Substitutions in a minibinder against a PadR family regulator

The binder covered a mostly helical surface of a PadR family transcriptional regulator from Bacillota, where leucine, isoleucine and phenylalanine side chains lay between acidic residues.

Target sequence: MQLSQFPQFEIIILHLLKQQDFSGEHIYQILNKHFQIIEGDILISLFFLQDTHLISSYSLENIVFYHIEDPGLVRYTTLKREYQNIHQSMEALFQNEKTKIQ

Starting binder, 94 residues: NSELSEEEAALLAEGGEESSAEDKENNKMIVKILKSVKGDPAKIVFFLLLLGRKEPERARKLLEIRAKNASSKEDKEMYEGAIEELDRAVAAAQ

The two are predicted to dock like this:
């Protein structure tokens, strides 16, 4: 489905929210240091994570903060495992330079 | 091109006056998203189809406004395709 193609940064946002609650602006600032993104990308991802009940939000002094829920922690664990498996496979493939020497 | 059109702003303000505090927060978030994605039709379509799971009538109207105001044929076709996808999803949910 076309909708599943754009949930960018899901694992990273869940990872951050596992550590503590953050506002959307703070999440954007953290991620923008590592990725060339616009704030809208983060907000769409947060909207998706709320819609699927992985995170919740609350207002404090007119600032919206986000909190990871138990389904979000389960989802994060699954995503992290999948990422680590892919990463390990790619690392092994790249380091098999020995097969080229023969 | 990060700005909302007057039609979009009116549509989103209309919902805010009748609504709970939660609905007002959702409207603020919708406005902020539409302003910040700078007219990228792929991101707008993704978001409005996602919004359409809960508010199909509003999502449809927002897509119609974007299709009407699209600056290229390609953009207009993306928004119109999204409307068709939304309509199919609504019909399937019935």
């Amino acid at each position: 489905m076309q909708l599943s193609q754009f949930p960018q940064f899901e694992i990273i946002i869940l990872h951050l929210l596992k550590q503590q609650d953050f506002s959307g602006e703070h999440i954007y600032q953290i991620l923008n240091k590592h990725f060339q993104i616009i704030e809208g990308d983060i907000l769409i991802s947060l909207f998706f994570l709320q819609d699927t009940h992985l995170i919740s939000s609350y207002s404090l002094e007119n600032i919206v903060f986000y909190h990871i829920e138990d389904p979000g922690l389960v989802r994060y664990t699954t995503l992290k495992r999948e990422y680590q498996n892919i990463h390990q496979s790619m690392e092994a493939l790249f380091q098999n330079e020995k097969t080229k020497i023969q | 091109n990060s700005e909302l059109s007057e039609e979009e702003a009116a549509l989103l303000a209309e919902g805010g006056e009748e609504s709970s505090a939660e609905d007002k927060e959702n409207n603020k978030m919708i406005v902020k998203i539409l302003k910040s994605v700078k007219g990228d039709p792929a991101k707008i379509v993704f978001f409005l189809l996602l919004l359409g799971r809960k508010e199909p009538e509003r999502a449809r109207k927002l897509l119609e406004i974007r299709a009407k105001n699209a600056s290229s044929k390609e953009d207009k076709e993306m928004y119109e395709g999204a409307i068709e996808e939304l309509d199919r999803a609504v019909a399937a949910a019935q």

Target L43, I44, L46, F47 and F48 formed the hydrophobic middle, with E39, G40 and D41 at one end and D51 at the other. Binder helices 2 and 3 lay against this patch. Each candidate was compared with the template, the best design up to that point. Every structure and effect described here came from computational prediction, and none was measured.

1. L50→W ranked lower than the starting design. The helix 3 leucine had rested against target F47 and F48, and with tryptophan the binder could not be placed reliably. The large ring probably lacked room.

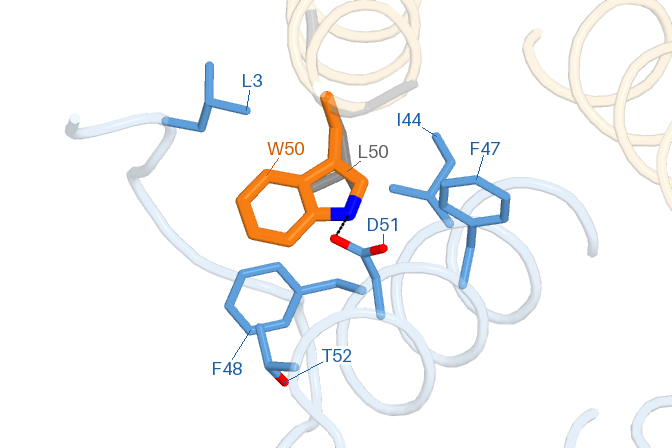
L50→W near target F47 and F48, with the old side chain gray, the new one orange and target residues blue. In every panel, a dashed line is a polar contact in that particular model; only those that persist from model to model count as bonds in the text.

2. M29→F + F47→H gave a large predicted loss. Binder M29 had touched target L46 and F47, while binder F47 had covered target I44 and F47. No dependable pose remained. Either a rigid ring replacing flexible methionine or a polar histidine on the hydrophobic patch could have been responsible.

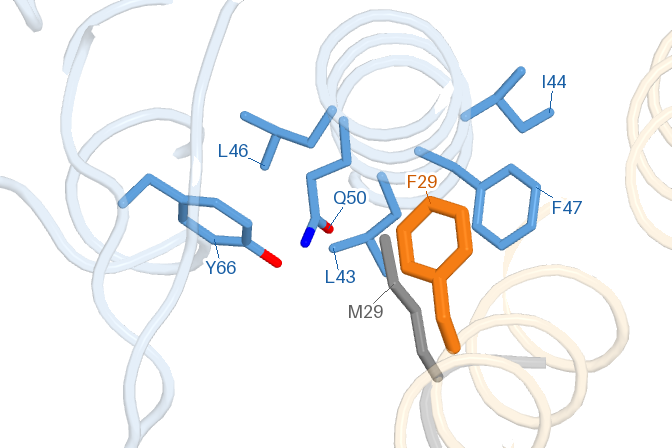
M29→F laid onto the earlier pose, near target L43, L46 and F47.

3. N26→K ranked higher and became the template. The helix 2 asparagine had made no lasting contact, whereas lysine lay against target F47, presumably using its long hydrocarbon stem. Binder M29 also reached target L43, and binder I33 reached target F47. At target D51, binder K54 gained a hydrogen bond to the backbone while binder R53 lost its salt bridge.

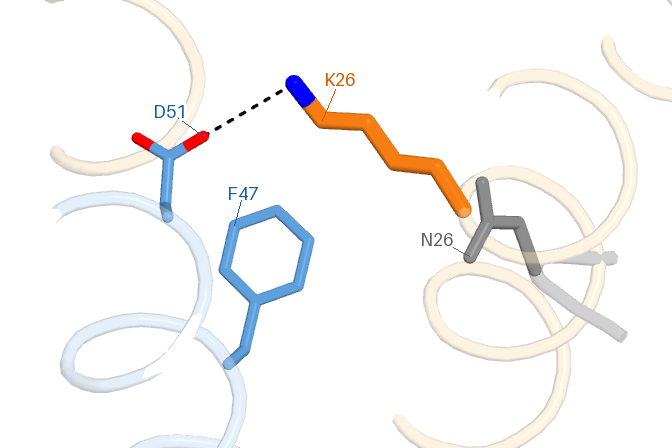
N26→K beside target F47 and D51.

4. M29→Q + I33→L brought a predicted loss. Methionine had packed against target L43, L46 and F47, but glutamine only grazed target V64. Leucine at 33 kept target L43 and I44 and let go of F47. Thinner hydrophobic coverage by helix 2 was the likely cost, though neither substitution was tested alone.

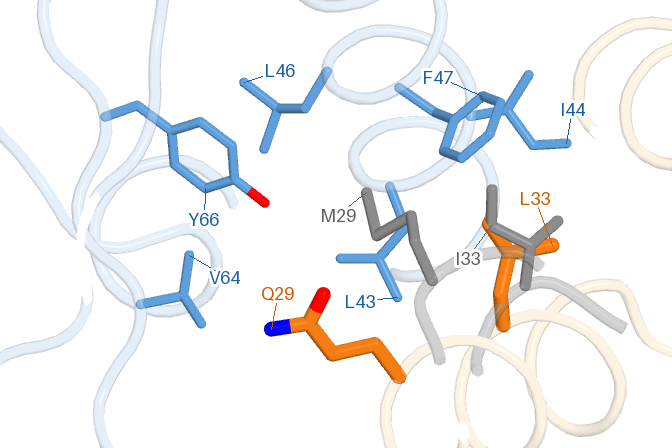
M29→Q + I33→L with target L43, I44, L46, F47 and V64.

5. With F46→Y + F47→N + L50→Y + R53→Q, the candidate ranked far lower. In the template, these helix 3 positions had collectively covered target L3, F6, I44, F47 and F48, with binder R53 hardly involved. The candidate had no reliable pose, perhaps because of the ring lost at 47 or the bulk added at 50.

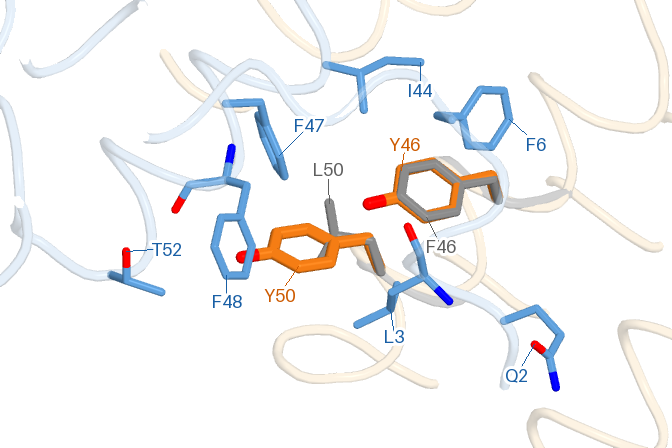
F46→Y + L50→Y laid onto the earlier pose, near target L3, F6, I44 and F48.

6. S36→Q ranked lower. Serine, on helix 2, had lightly brushed target I38, G40 and L43, and glutamine settled against target L43. Closer contact did not help, which suggested that this spot suited a small side chain.

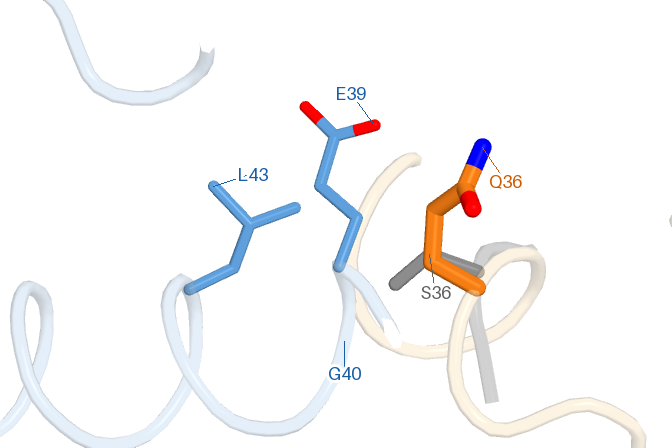
S36→Q beside target E39, G40 and L43.

7. K43→L produced a predicted loss. The helix 3 lysine had formed a salt bridge with target D41, while leucine leaned on target I38 instead. The nonpolar contact apparently could not make up for the missing charge pair.

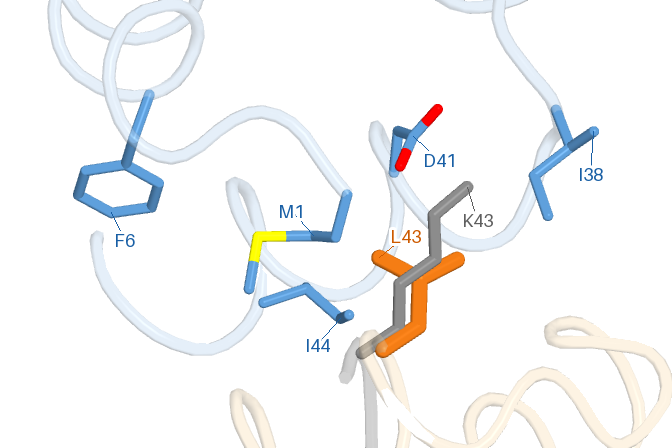
K43→L near target I38 and D41.

8. L50→E gave a predicted gain and was carried forward. Leucine had by then been touching target L3 and F48, and glutamate kept only F48. Binder F47 now reached target F48 too, although binder K54 stopped packing against target D51. Given the tryptophan result, position 50 seemed to prefer a flexible, polar-tipped side chain to a bulky ring.

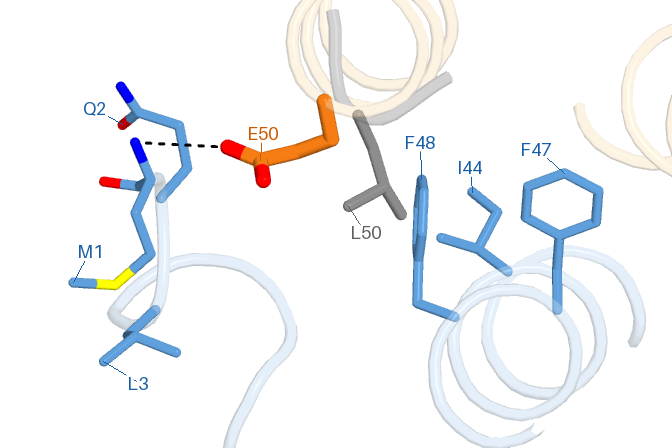
L50→E with target L3, F47 and F48.

9. K32→Y + S36→L + F47→W + L51→I ranked far below the template. Binder K32 had lain on target L43, S36 near target G40, L51 on target F47, and binder F47 across target I44, F47 and F48. No trustworthy pose emerged. Enlarging several side chains together may have crowded the interface.

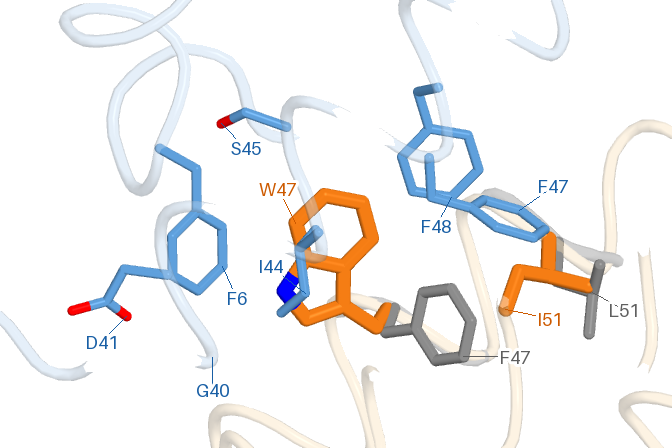
F47→W + L51→I laid onto the earlier pose, near target I44, F47 and F48.

10. K32→Q + S36→D + K43→M + F47→Y led to a large predicted loss, with no convincing placement on the target. The set removed the lysine paired with target D41, put an acid near target E39 and added a hydroxyl to a ring on the hydrophobic patch. Any of these might have hurt.

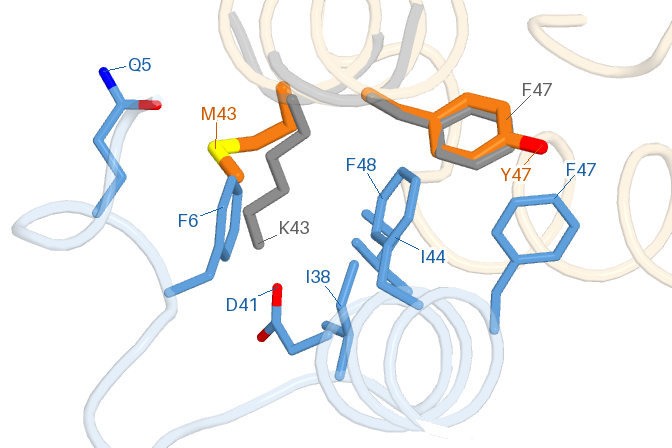
K43→M + F47→Y laid onto the earlier pose, near target D41, I44 and F48.

11. The candidate with G16→A + K26→N + I30→K + V37→I ranked lower. Returning to asparagine at 26 removed a salt bridge to target D51 and most of that position's contact with target F47, a plausible cause given candidate 3. Lysine at 30 touched target F47 as isoleucine had, and isoleucine at 37 added target I44 to valine's contact with target G40. Position 16 had no steady contact either way.

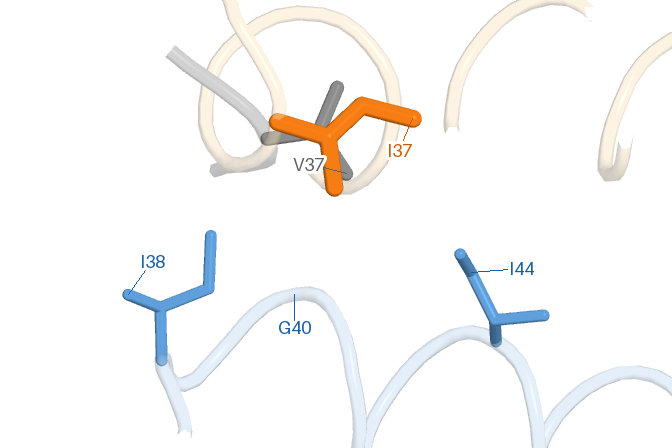
V37→I beside target I38, G40 and I44.

12. L12→F + R66→K yielded a predicted gain, and both entered the template. These positions, on helices 1 and 4, had no persistent target contact before or after, so the contacts did not explain the result.

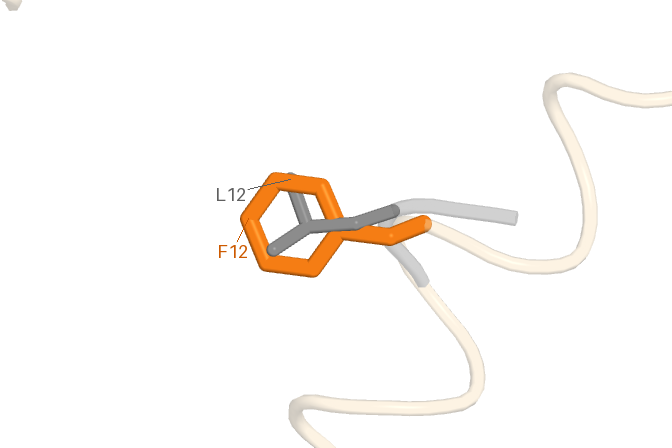
L12→F, with no target residue close enough to be drawn.

13. S36→E ranked far lower. In this template, serine made a hydrogen bond to the backbone of target G40. Glutamate merely pressed against that glycine and brought its negative charge close to target E39. Repulsion could explain why the loss was larger than with neutral glutamine, even though binder M29 picked up target L46.

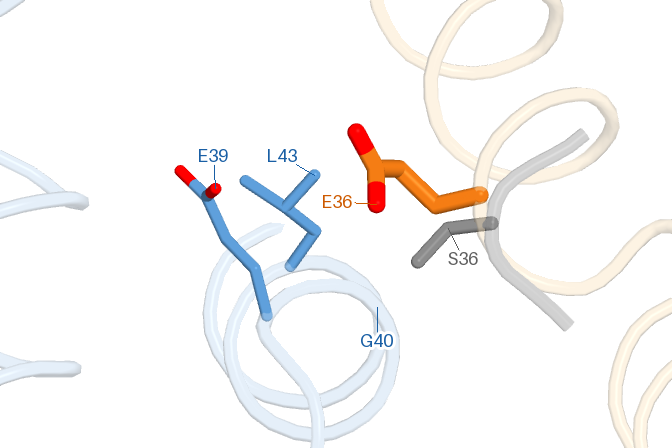
S36→E near target E39, G40 and L43.

14. For K26→T + M29→Q + K32→A + K54→R, the predicted loss was large. Threonine at 26 kept target F47 but lost the salt bridge to target D51. Glutamine at 29 traded target L43 for a hydrogen bond to target Q50, and alanine at 32 scarcely reached target L43. Arginine at 54 kept the salt bridge to target D51 without the backbone hydrogen bond, and binder F46 slipped off target I44. These losses probably added up.

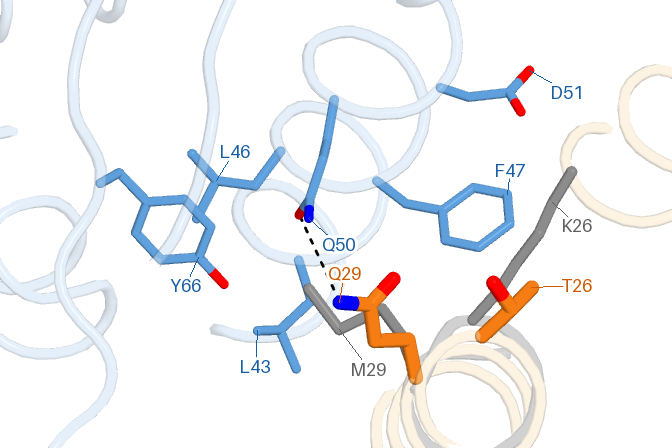
K26→T + M29→Q with target L43, F47, Q50 and D51.

15. F46→D left the ranking about unchanged, and the template was retained. The helix 3 phenylalanine had covered target F6 and I44, whereas aspartate touched target M1. Despite its place in the interface, the ring appeared dispensable.

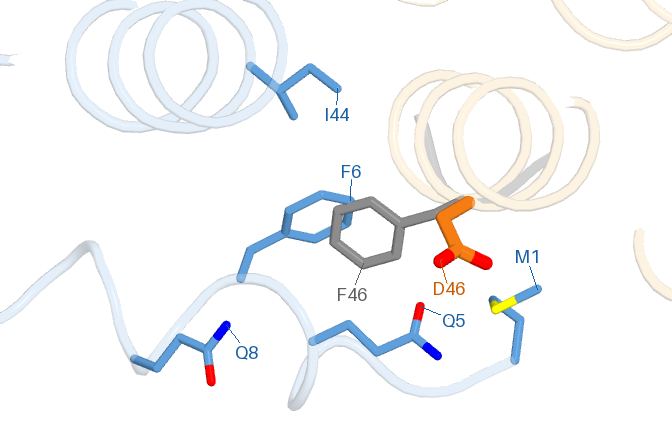
F46→D near target M1, F6 and I44.

16. E17→V + F46→S + L51→F + A93→Q ranked higher and was adopted. Serine at 46 gave up target F6 and I44, while phenylalanine at 51 took over leucine's contact with target F47. Positions 17 and 93 made no regular target contact, and binder K54 regained its packing against target D51. An aromatic pairing at 51 may have helped, but no candidate isolated it.

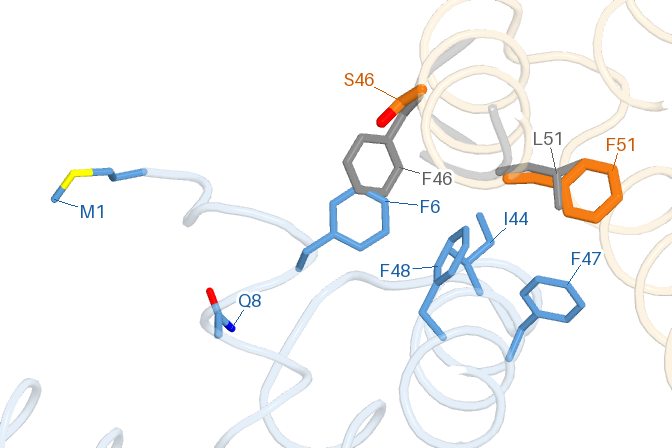
F46→S + L51→F with target F6, I44, F47 and F48.

Candidate 16 was the best design overall, ranking far higher than the start, with a confidently predicted interface. It carried L12→F + E17→V + N26→K + F46→S + L50→E + L51→F + R66→K + A93→Q.

Final binder: NSELSEEEAALFAEGGVESSAEDKEKNKMIVKILKSVKGDPAKIVSFLLEFGRKEPERARKLLEIKAKNASSKEDKEMYEGAIEELDRAVAAQQ

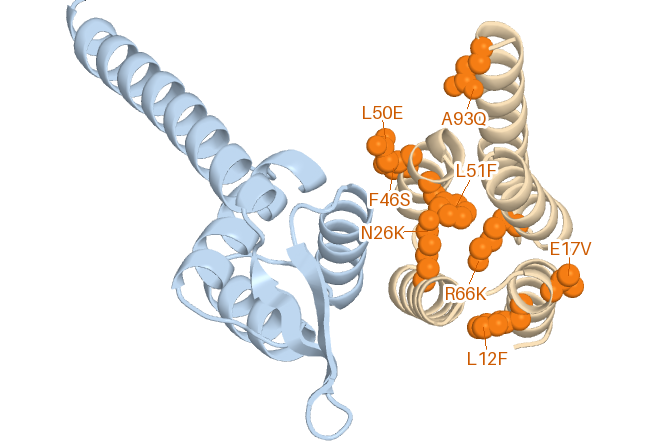
The final complex, with the target pale blue, the binder pale orange and side chains that differ from the start as orange spheres.

The predictions favored a binder that covered target L43, I44, F47 and F48 with nonpolar groups: binder M29, I30, I33, F47 and F51, together with the stems of K26 and K32. They also favored lysines at the acidic ends, with binder K43 facing target D41, and binder K26 and K54 facing target D51. Beside target G40, where binder V37 also sat, a small serine was preferred at 36. Glutamate suited binder position 50, and position 46 needed no ring.

They disfavored longer or acidic side chains at binder position 36, a bulky ring at 50 and loss of the positive charge at 43. Every candidate that replaced binder M29 or F47 also ranked lower, although each carried other substitutions as well.